# Editing a minibinder against a Rhizobium DUF1833 protein

The target was a DUF1833 domain-containing protein from Rhizobium.

Target sequence: MDIKVEPFKPHGFTIFCEDLREEKTGQTTYVGVYGDAMYTDIPLPISLSQLSMAIHLFDEPRDVPTTITIKIAQPGEDFETAWSFDTEVDLSLLKLPDIGDLPARPRAHVVLKVGGGTPPPITQYGRIRVAAIWDGKFVPLGSLAIAPLSKLPEPGSK

Starting binder: RRRRFWLILEIRLGGGRLTILMDMTEEKDPDDPRRSRLTVDRVVIVRATNGTDVEAIIEAAYRSIRLRIRRQ

Modelled complex:
Amino acid sequence: MDIKVEPFKPHGFTIFCEDLREEKTGQTTYVGVYGDAMYTDIPLPISLSQLSMAIHLFDEPRDVPTTITIKIAQPGEDFETAWSFDTEVDLSLLKLPDIGDLPARPRAHVVLKVGGGTPPPITQYGRIRVAAIWDGKFVPLGSLAIAPLSKLPEPGSK
Amino acid sequence: RRRRFWLILEIRLGGGRLTILMDMTEEKDPDDPRRSRLTVDRVVIVRATNGTDVEAIIEAAYRSIRLRIRRQ
């Protein structure tokens, strides 16, 4: 069976959690990872005490763009008015080891982790959405639904 | 208004690895509330593949972020 090889495209995902820690070993520990949705009976507006995000971007090994814009839209916002951060990755700062005869070149992998601040209150139900503008391309990076408990697919006991 | 947060930048390429943890401040531009200024308050952690000039990376992080303030 032949597998059709498509050109590599920028892509990624976001882990939403309450907190994350960088371990001394270089590993990341995630605390309170959210799944697809948060169902809540808390009335709007909802204040989240803590929200952290680990935003992962992958691309071909040859390039990392000179700018990365991260957009985080609260429920009800569009990306035009969403919270935006711009950063620039300067590859001249990165000293690569001699990788010798590695059988496959590792792809470029950029992780942006943000957190530690009190997030703004959620004023309506819907999705918190994350995306990047990477080298001029729009890259959707996932979302977290905020929904009333009454919308849980199976009826709750209360 | 000022908002404090942390930012971790990780880059993995060609067997090399770089991780920079920074404490950040975001402050809205008083003349244009749709604009923000980002400041690196402190570089907290740098981890890099052996042989990397860590001091150069720290200096560049302080310099680069201040020079590349972006808009919302």
């Amino acid at each position: 069976m032949d597998i059709k090889v498509e050109p590599f495209k920028p892509h990624g995902f976001t882990i939403f959690c309450e907190d994350l820690r960088e371990e001394k070993t270089g590993q990341t520990t995630y605390v309170g990872v959210y799944g697809d949705a948060m169902y809540t009976d808390i009335p709007l507006p909802i204040s989240l005490s803590q929200l952290s995000m680990a935003i992962h971007l992958f691309d071909e090994p040859r390039d990392v763009p000179t700018t990365i814009t991260i957009k985080i839209a609260q429920p009800g916002e569009d990306f035009e008015t969403a919270w935006s951060f711009d950063t620039e990755v300067d590859l001249s700062l990165l000293k690569l080891p001699d990788i010798g005869d590695l059988p496959a070149r590792p792809r470029a992998h950029v992780v942006l982790k943000v957190g530690g601040g009190t997030p703004p209150p959620i004023t309506q139900y819907g999705r918190i959405r994350v995306a990047a503008i990477w080298d001029g391309k729009f890259v959707p990076l996932g979302s977290l639904a905020i929904a009333p408990l009454s919308k849980l697919p199976e009826p709750g006991s209360k | 208004r000022r908002r404090r947060f942390w930012l971790i930048l990780e880059i993995r390429l060609g067997g090399g690895r770089l991780t920079i943890l920074m404490d950040m401040t975001e402050e809205k531009d008083p003349d244009d509330p749709r604009r923000s200024r980002l400041t690196v308050d402190r570089v907290v952690i740098v981890r890099a593949t052996n042989g990397t000039d860590v001091e150069a990376i720290i200096e560049a992080a302080y310099r680069s972020i201040r020079l590349r303030i972006r808009r919302q």

All structures and binding effects described here were computed, and only experiments could confirm them.

## 1. Mutant G14I, L38M, R47K, A60Q

Together, G14I, L38M, R47K and A60Q were expected to reduce affinity, so the starting binder remained the current lead. The binder's loop residue Ile14 settled against target Pro106, and its helical Gln60 against target Leu93. In its third strand, however, Met38 lost leucine's contact with target Phe85, while Lys47 moved a hydrogen bond from the backbone of target Glu23 to that of Thr25. The lost hydrophobic contact may have outweighed the gains.

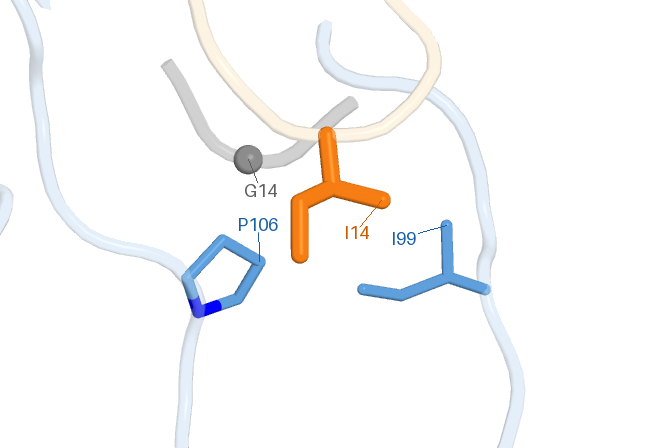
G14I near target Ile99 and Pro106, with the old binder overlaid on the new pose, the old residue gray, the new side chain orange and target residues blue. Throughout, dashed lines are the polar contacts of just the one model drawn; the text counts only contacts that most of the models share.

## 2. Mutant L9V, I11L, R12Y, I69V

The edits L9V, I11L, R12Y and I69V were expected to enhance affinity and were carried forward. In the binder's first strand, Val9 now rested on target Leu112, and Leu11 added target Leu94 and Val110 to the existing contact with Val89. Binder Tyr12 kept the backbone hydrogen bond to target His109 and also reached Val111, whereas binder Val69 had no lasting contact. A fuller hydrophobic fit along the first strand probably helped, though no single edit could be credited.

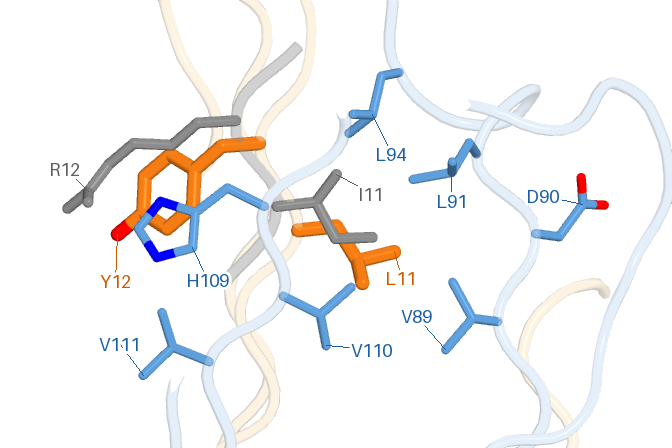
I11L and R12Y among target Val89, Leu94, His109, Val110 and Val111.

## 3. Mutant E10R, L11F, L13M, R70N

Combining E10R, L11F, L13M and R70N was expected to reduce affinity greatly, and the mutant was discarded. No reliable binding arrangement emerged, leaving only the old contacts to interpret. Binder Glu10 and Arg70 had formed salt bridges with target Lys113 and Asp86, respectively, while binder Leu11 and Leu13 lay against nonpolar groups. Reversing one charge, removing another and reshaping the packing could each have contributed.

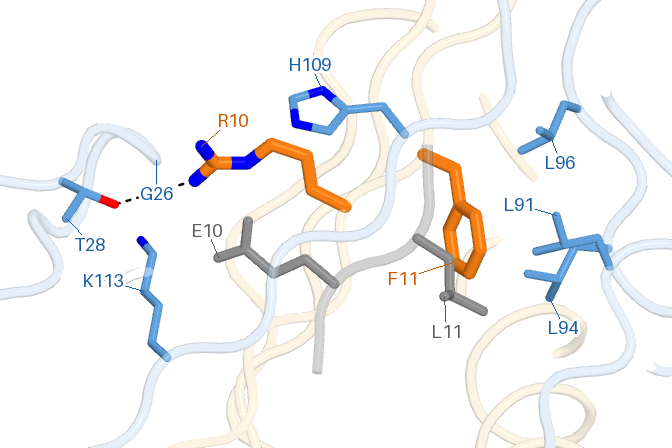
E10R and L11F with target Leu91, Leu94, His109 and Lys113.

## 4. Mutant L67T, R68A

The mutant carrying L67T and R68A became the current lead, as these edits were expected to enhance affinity. In the binder's fourth strand, Thr67 gave up leucine's contact with target Thr87, but Ala68 lay against target Trp83, where arginine had only skimmed the neighbouring surface. Binder Leu38 also regained target Phe85. The smaller side chains may have let this strand sit better beside the target's aromatic rings.

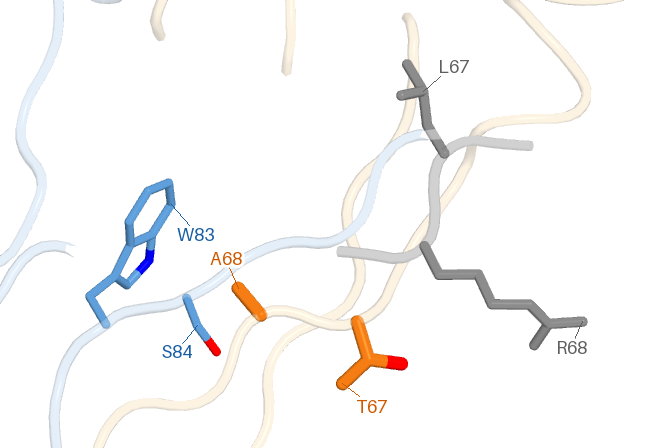
R68A and L67T near target Trp83 and Ser84, with the old binder overlaid on the new pose.

## 5. Mutant R47A

R47A alone was expected to leave affinity about the same and was not kept. Shortening this third-strand side chain removed its contact with target Gly26. Elsewhere, binder Thr49 gained a hydrogen bond to the backbone of target Lys95, and binder Val69 met target Ser84. Either the arginine contributed little or the new contacts made up for it.

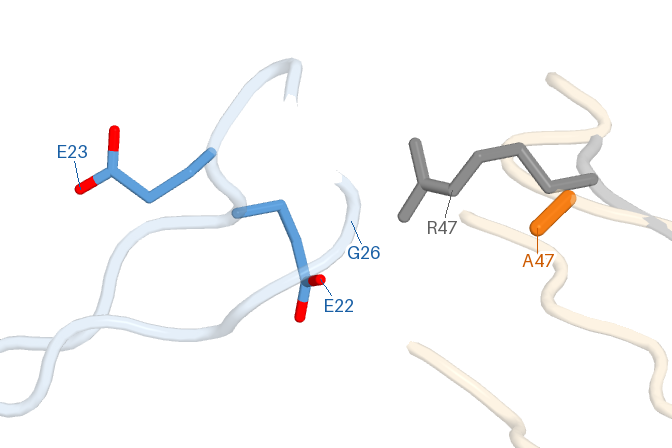
R47A beside target Glu22, Glu23 and Gly26.

## 6. Mutant I57V

The single edit I57V was expected to enhance affinity and joined the current lead. Both isoleucine and valine at this position in the binder's helix rested against target Leu93, and binder Arg3 lost a hydrogen bond to the backbone of target Thr118. The gain belonged to this small trim of a side chain, but the contacts did not explain it.

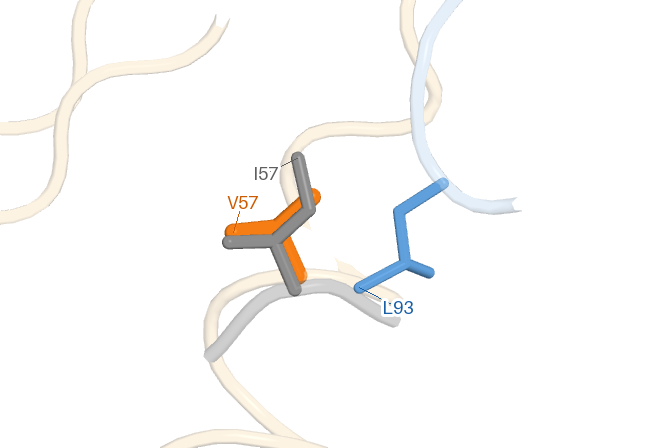
I57V next to target Leu93.

## 7. Mutant G15D, R66E

Reduced affinity was expected from G15D and R66E, so neither loop edit was retained. Binder Asp15 made closer contact with target Pro97 than glycine had. Binder Glu66, however, lost arginine's packing against target Phe85 and Thr87 and its hydrogen bond to Thr87. Farther along, binder Val69 and Arg71 lost backbone hydrogen bonds to target Ser84 and Thr81. A negative charge may have been poorly suited to this acidic stretch of the target.

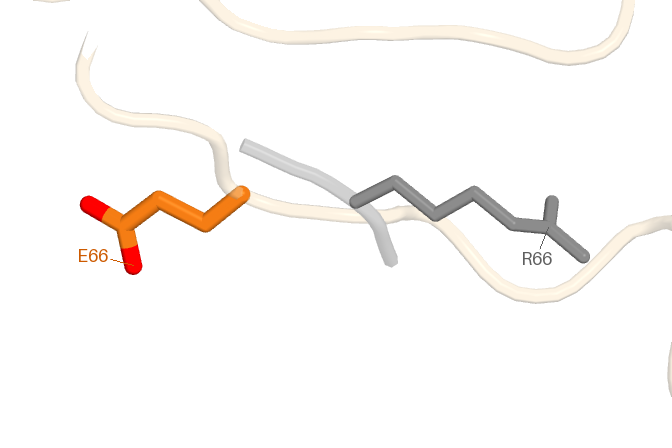
R66E, with the old binder overlaid on the new pose and no target residue near enough to draw.

## 8. Mutant L7E, I8Q, Y12T, N50P

L7E, I8Q, Y12T and N50P were expected to reduce affinity sharply, and the current lead stood. Binder Glu7 and Gln8 added hydrogen bonds to target Thr87 and Glu22, respectively. Binder Thr12 kept its backbone pairing with target His109 but lost tyrosine's packing there, and binder position 50 stayed peripheral. Polar groups must shed water to enter an interface, so the new bonds probably failed to repay the loss of hydrophobic surface from the first strand.

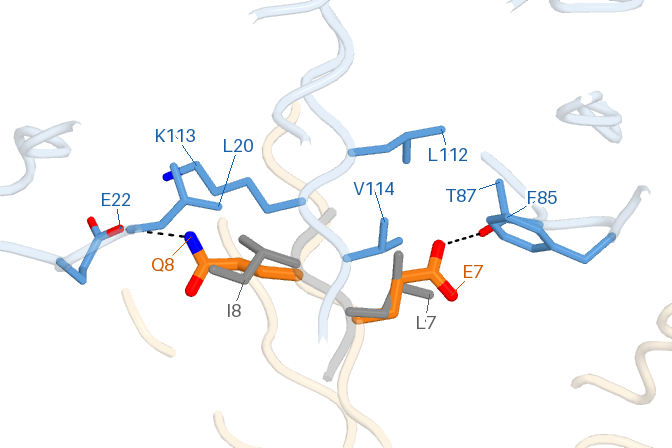
I8Q and L7E among target Glu22, Phe85, Thr87 and Lys113.

## 9. Mutant I8V, R34G, R66K, T67S

Little change in affinity was expected from I8V, R34G, R66K and T67S, which were set aside. Binder Val8 preserved isoleucine's contacts with target Glu22 and Lys113, and binder position 34 stayed off the interface. Binder Lys66 left target Phe85 and Thr87 for Asp86, taking over the backbone pairing that binder Thr67 had supplied. Keeping position 8 aliphatic and position 66 positive may have made these swaps tolerable.

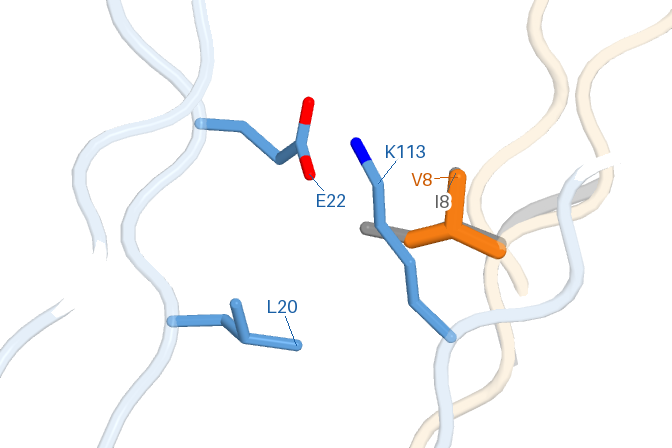
I8V with target Leu20, Glu22 and Lys113.

## 10. Mutant L13A, M24I, V46L, I65V

As a group, L13A, M24I, V46L and I65V were expected to enhance affinity, and all entered the current lead. Binder Ala13 gave up leucine's contacts with target Pro61 and Pro106, while binder position 24 remained uninvolved. Previously unengaged positions now met the target: Leu46 in the binder's third strand reached target Glu22, and its loop residue Val65 lay against target Phe85 and Thr87. This added packing plausibly outweighed the loss.

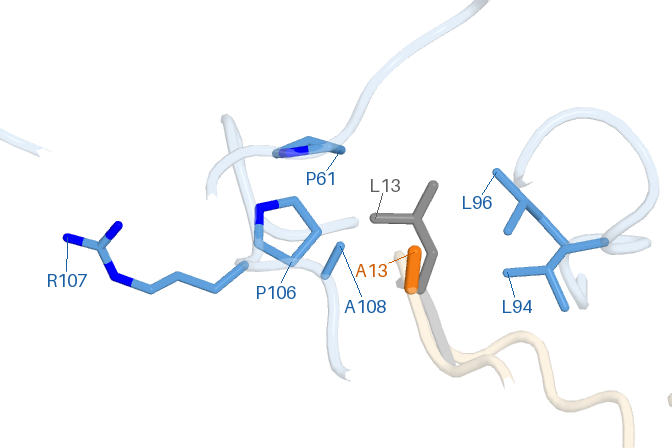
L13A near target Pro61, Leu94, Leu96, Pro106 and Ala108.

## 11. Mutant R47V, T52Y, V65L, V69L

A large reduction in affinity was expected from R47V, T52Y, V65L and V69L, so they were dropped. Binder Val47 could not reproduce arginine's hydrogen bond to the backbone of target Thr25. Binder Tyr52 reached target Leu94 and Leu96, but nearby binder Thr49 let go of target Lys95. Both new leucines kept their predecessors' contacts. Since R47A had been tolerated earlier, disturbance from the bulkier residues seemed at least as plausible a cause as losing the arginine.

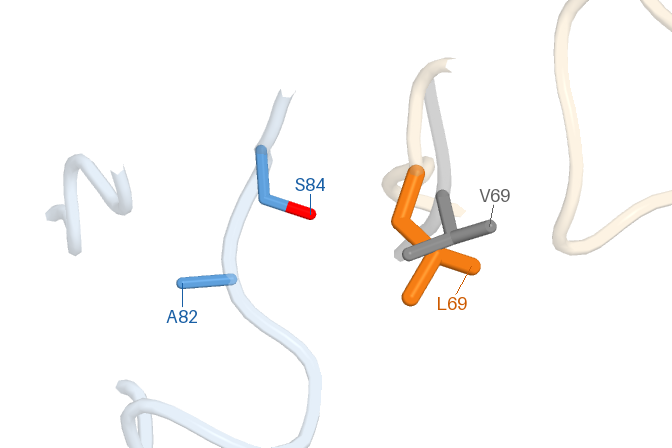
V69L beside target Ala82 and Ser84.

## 12. Mutant K28P, E55D

With K28P and E55D, affinity was expected to stay much the same, and the current lead was retained. Neither position, in the binder's second strand and helix respectively, had a persistent target contact before or after. Binder Arg17 lost its hold on target Gly26, while binder Arg3 gained a hydrogen bond to the backbone of target Thr118, apparently with little net effect.

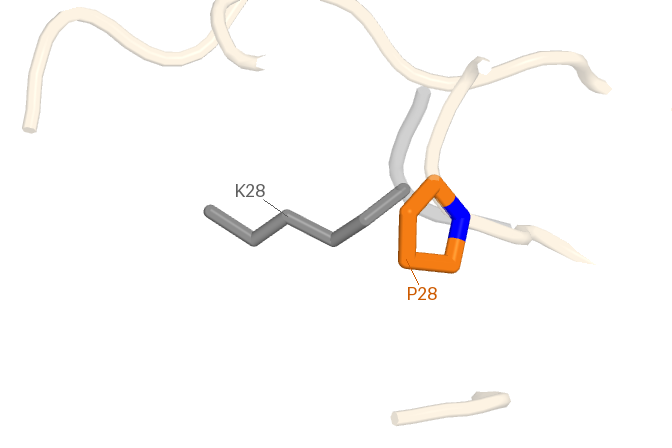
K28P, with no target residue close enough to show.

## 13. Mutant L11Q, L18H, G51L, R71Y

The set L11Q, L18H, G51L and R71Y was expected to reduce affinity and was not adopted. Binder Gln11 still touched target Val89 and Leu91 but lost Leu94 and Val110. Binder His18 and Tyr71 gained packing against target Leu94 and Thr81, respectively, and binder Leu51 found no steady partner. Placing a polar amide in a hydrophobic patch was a likely cost, although that edit was not tested alone.

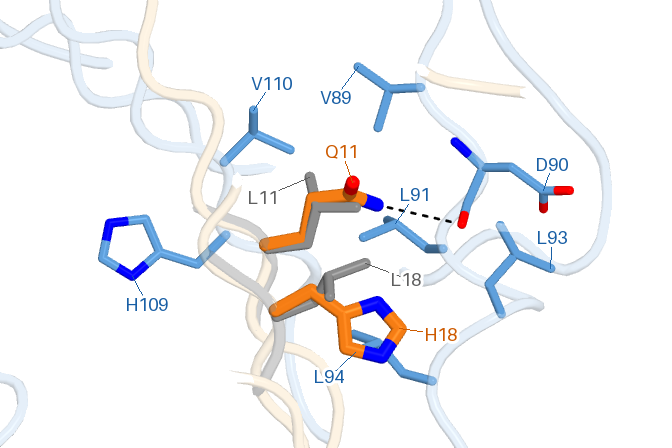
L11Q and L18H among target Val89, Leu91, Leu94 and Val110.

## 14. Mutant N50P, R63E

N50P and R63E were expected to have little effect on affinity, and neither was carried forward. Binder Pro50 only grazed target Lys95, as asparagine had, and position 63 in the binder's helix engaged the target with neither charge. The tolerance of proline here suggested that the first-strand edits had caused the large drop in mutant 8.

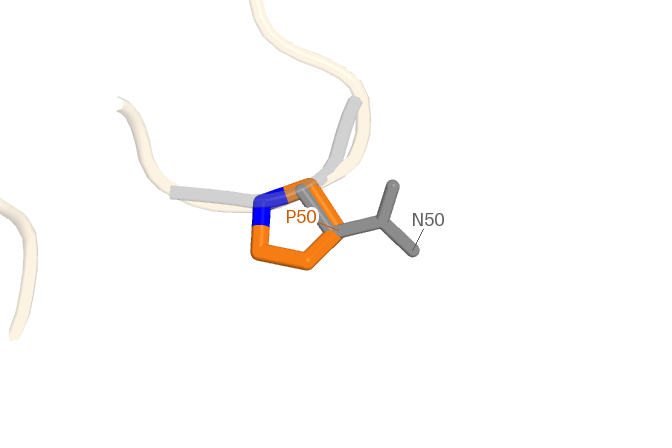
N50P, with no target residue within drawing distance.

## 15. Mutant L7K, E10D, R47I, R71H

Introducing L7K, E10D, R47I and R71H was expected to reduce affinity severely, leaving the current lead in place. The binder could not be positioned reliably, so its new contacts were unknown. Previously, binder Leu7 had lain against target Phe85, and binder Glu10 had touched target Val111 while pairing with Lys113. Lysine may have suited the aromatic surface poorly, and aspartate may have been too short despite its matching charge. The other edits could also have contributed.

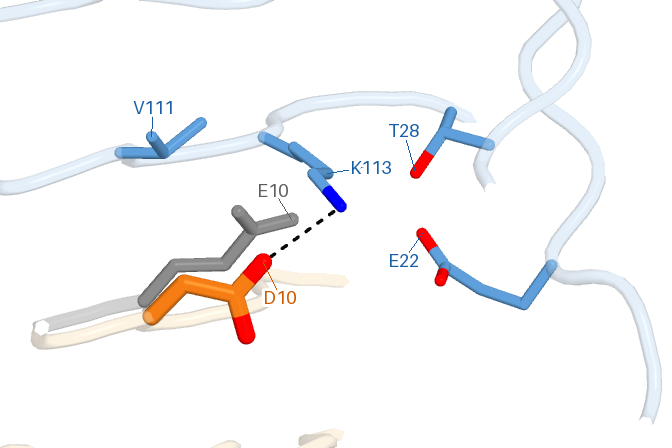
E10D with target Glu22, Thr28, Val111 and Lys113.

## 16. Mutant I8W, E10S, L46Y, T49A

I8W, E10S, L46Y and T49A were expected to reduce affinity by a wide margin and were rejected. Binder Ser10 kept its backbone hydrogen bond to target Val111 but lost both the packing there and the salt bridge to target Lys113. Binder Ala49 lost threonine's hold on target Lys95 and Pro97. Binder Trp8 and Tyr46 both stayed against target Glu22, the tyrosine adding a hydrogen bond to its backbone. Lost side-chain interactions, perhaps with crowding by the rings, offered a reasonable explanation.

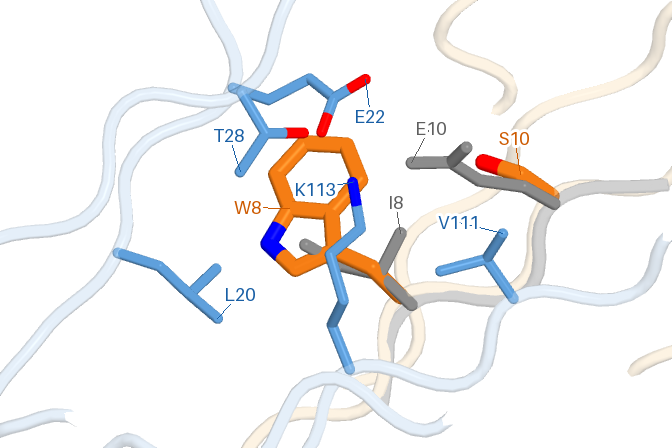
I8W and E10S near target Leu20, Glu22, Val111 and Lys113.

## 17. Mutant R2K, I45V

No appreciable change in affinity was expected from R2K and I45V, so they were left out. These conservative edits fell at binder strand positions that made no sustained target contact in either form, which probably explained their small effect.

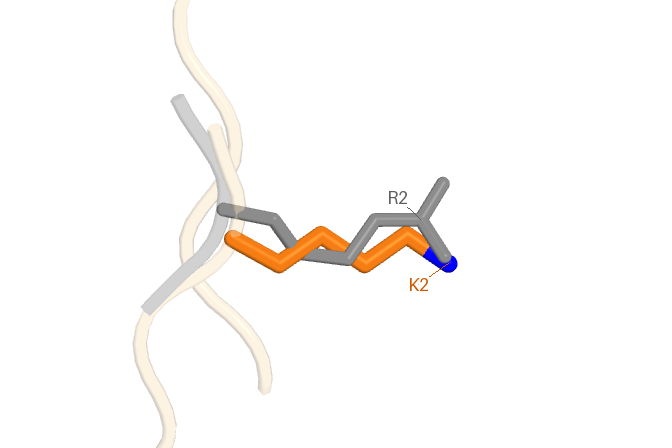
R2K, with no target residue near enough to appear.

## 18. Mutant R2K

On its own, R2K was expected to leave affinity essentially unchanged, and it was not kept. Neither arginine nor lysine at the start of the binder's first strand held on to the target. Comparison with mutant 17 suggested that I45V had also been close to neutral.

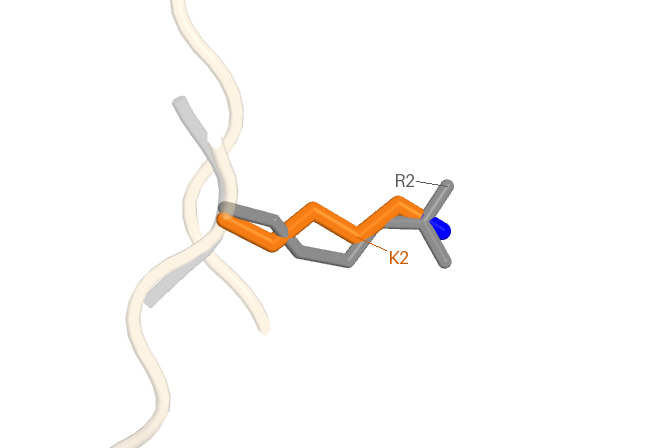
R2K as a single edit, with no target residue in drawing range.

## What the predictions favored

The best design was mutant 10, with a confidently modelled interface and a predicted affinity far above that of the starting binder. It carried L9V, I11L, R12Y, L13A, M24I, V46L, I57V, I65V, L67T, R68A and I69V.

Final binder: RRRRFWLIVELYAGGGRLTILMDITEEKDPDDPRRSRLTVDRVVILRATNGTDVEAVIEAAYRSVRTAVRRQ

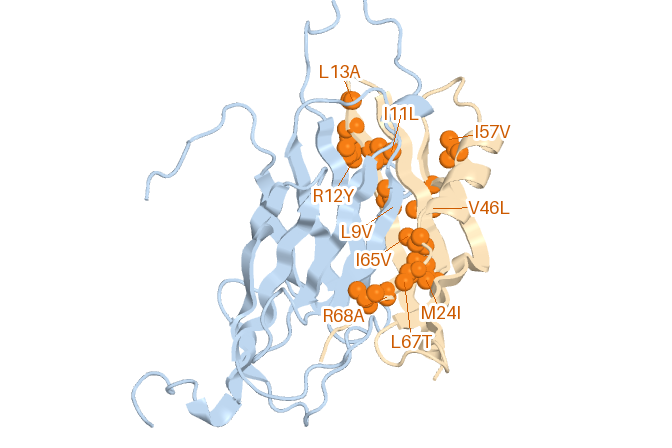
The whole final complex, with the target pale blue, the binder pale orange and side chains that differ from the start as orange spheres.

The predictions favored a first strand whose backbone paired with target His109, Val111, Lys113 and Gly115 through binder Tyr12, Glu10, Ile8 and Trp6. Its preferred side chains were largely hydrophobic: leucine at 7 against target Phe85, isoleucine or valine at 8, valine at 9, leucine at 11 in the patch around target Val89 and Val110, and tyrosine at 12. The exception was glutamate at 10, which reached target Lys113; every mutant replacing it fared far worse.

A second binder segment, Ser64 to Arg71, paired with the target backbone between Thr81 and Glu88. Here the predictions favored compact residues, with binder Val65 against target Phe85 and binder Ala68 against target Trp83, and a positive charge at binder position 66. Binder Leu46 and Thr49 added contacts with target Glu22 and Lys95, and valine was preferred to isoleucine at binder position 57.

Most edits came in groups, so most of these preferences remained inferences. Within that limit, the predictions favored avoiding polar or charged residues at binder positions 7, 8 and 11, large rings at 8 and 11, an acid at 66, and any shortening or charge reversal of binder Glu10.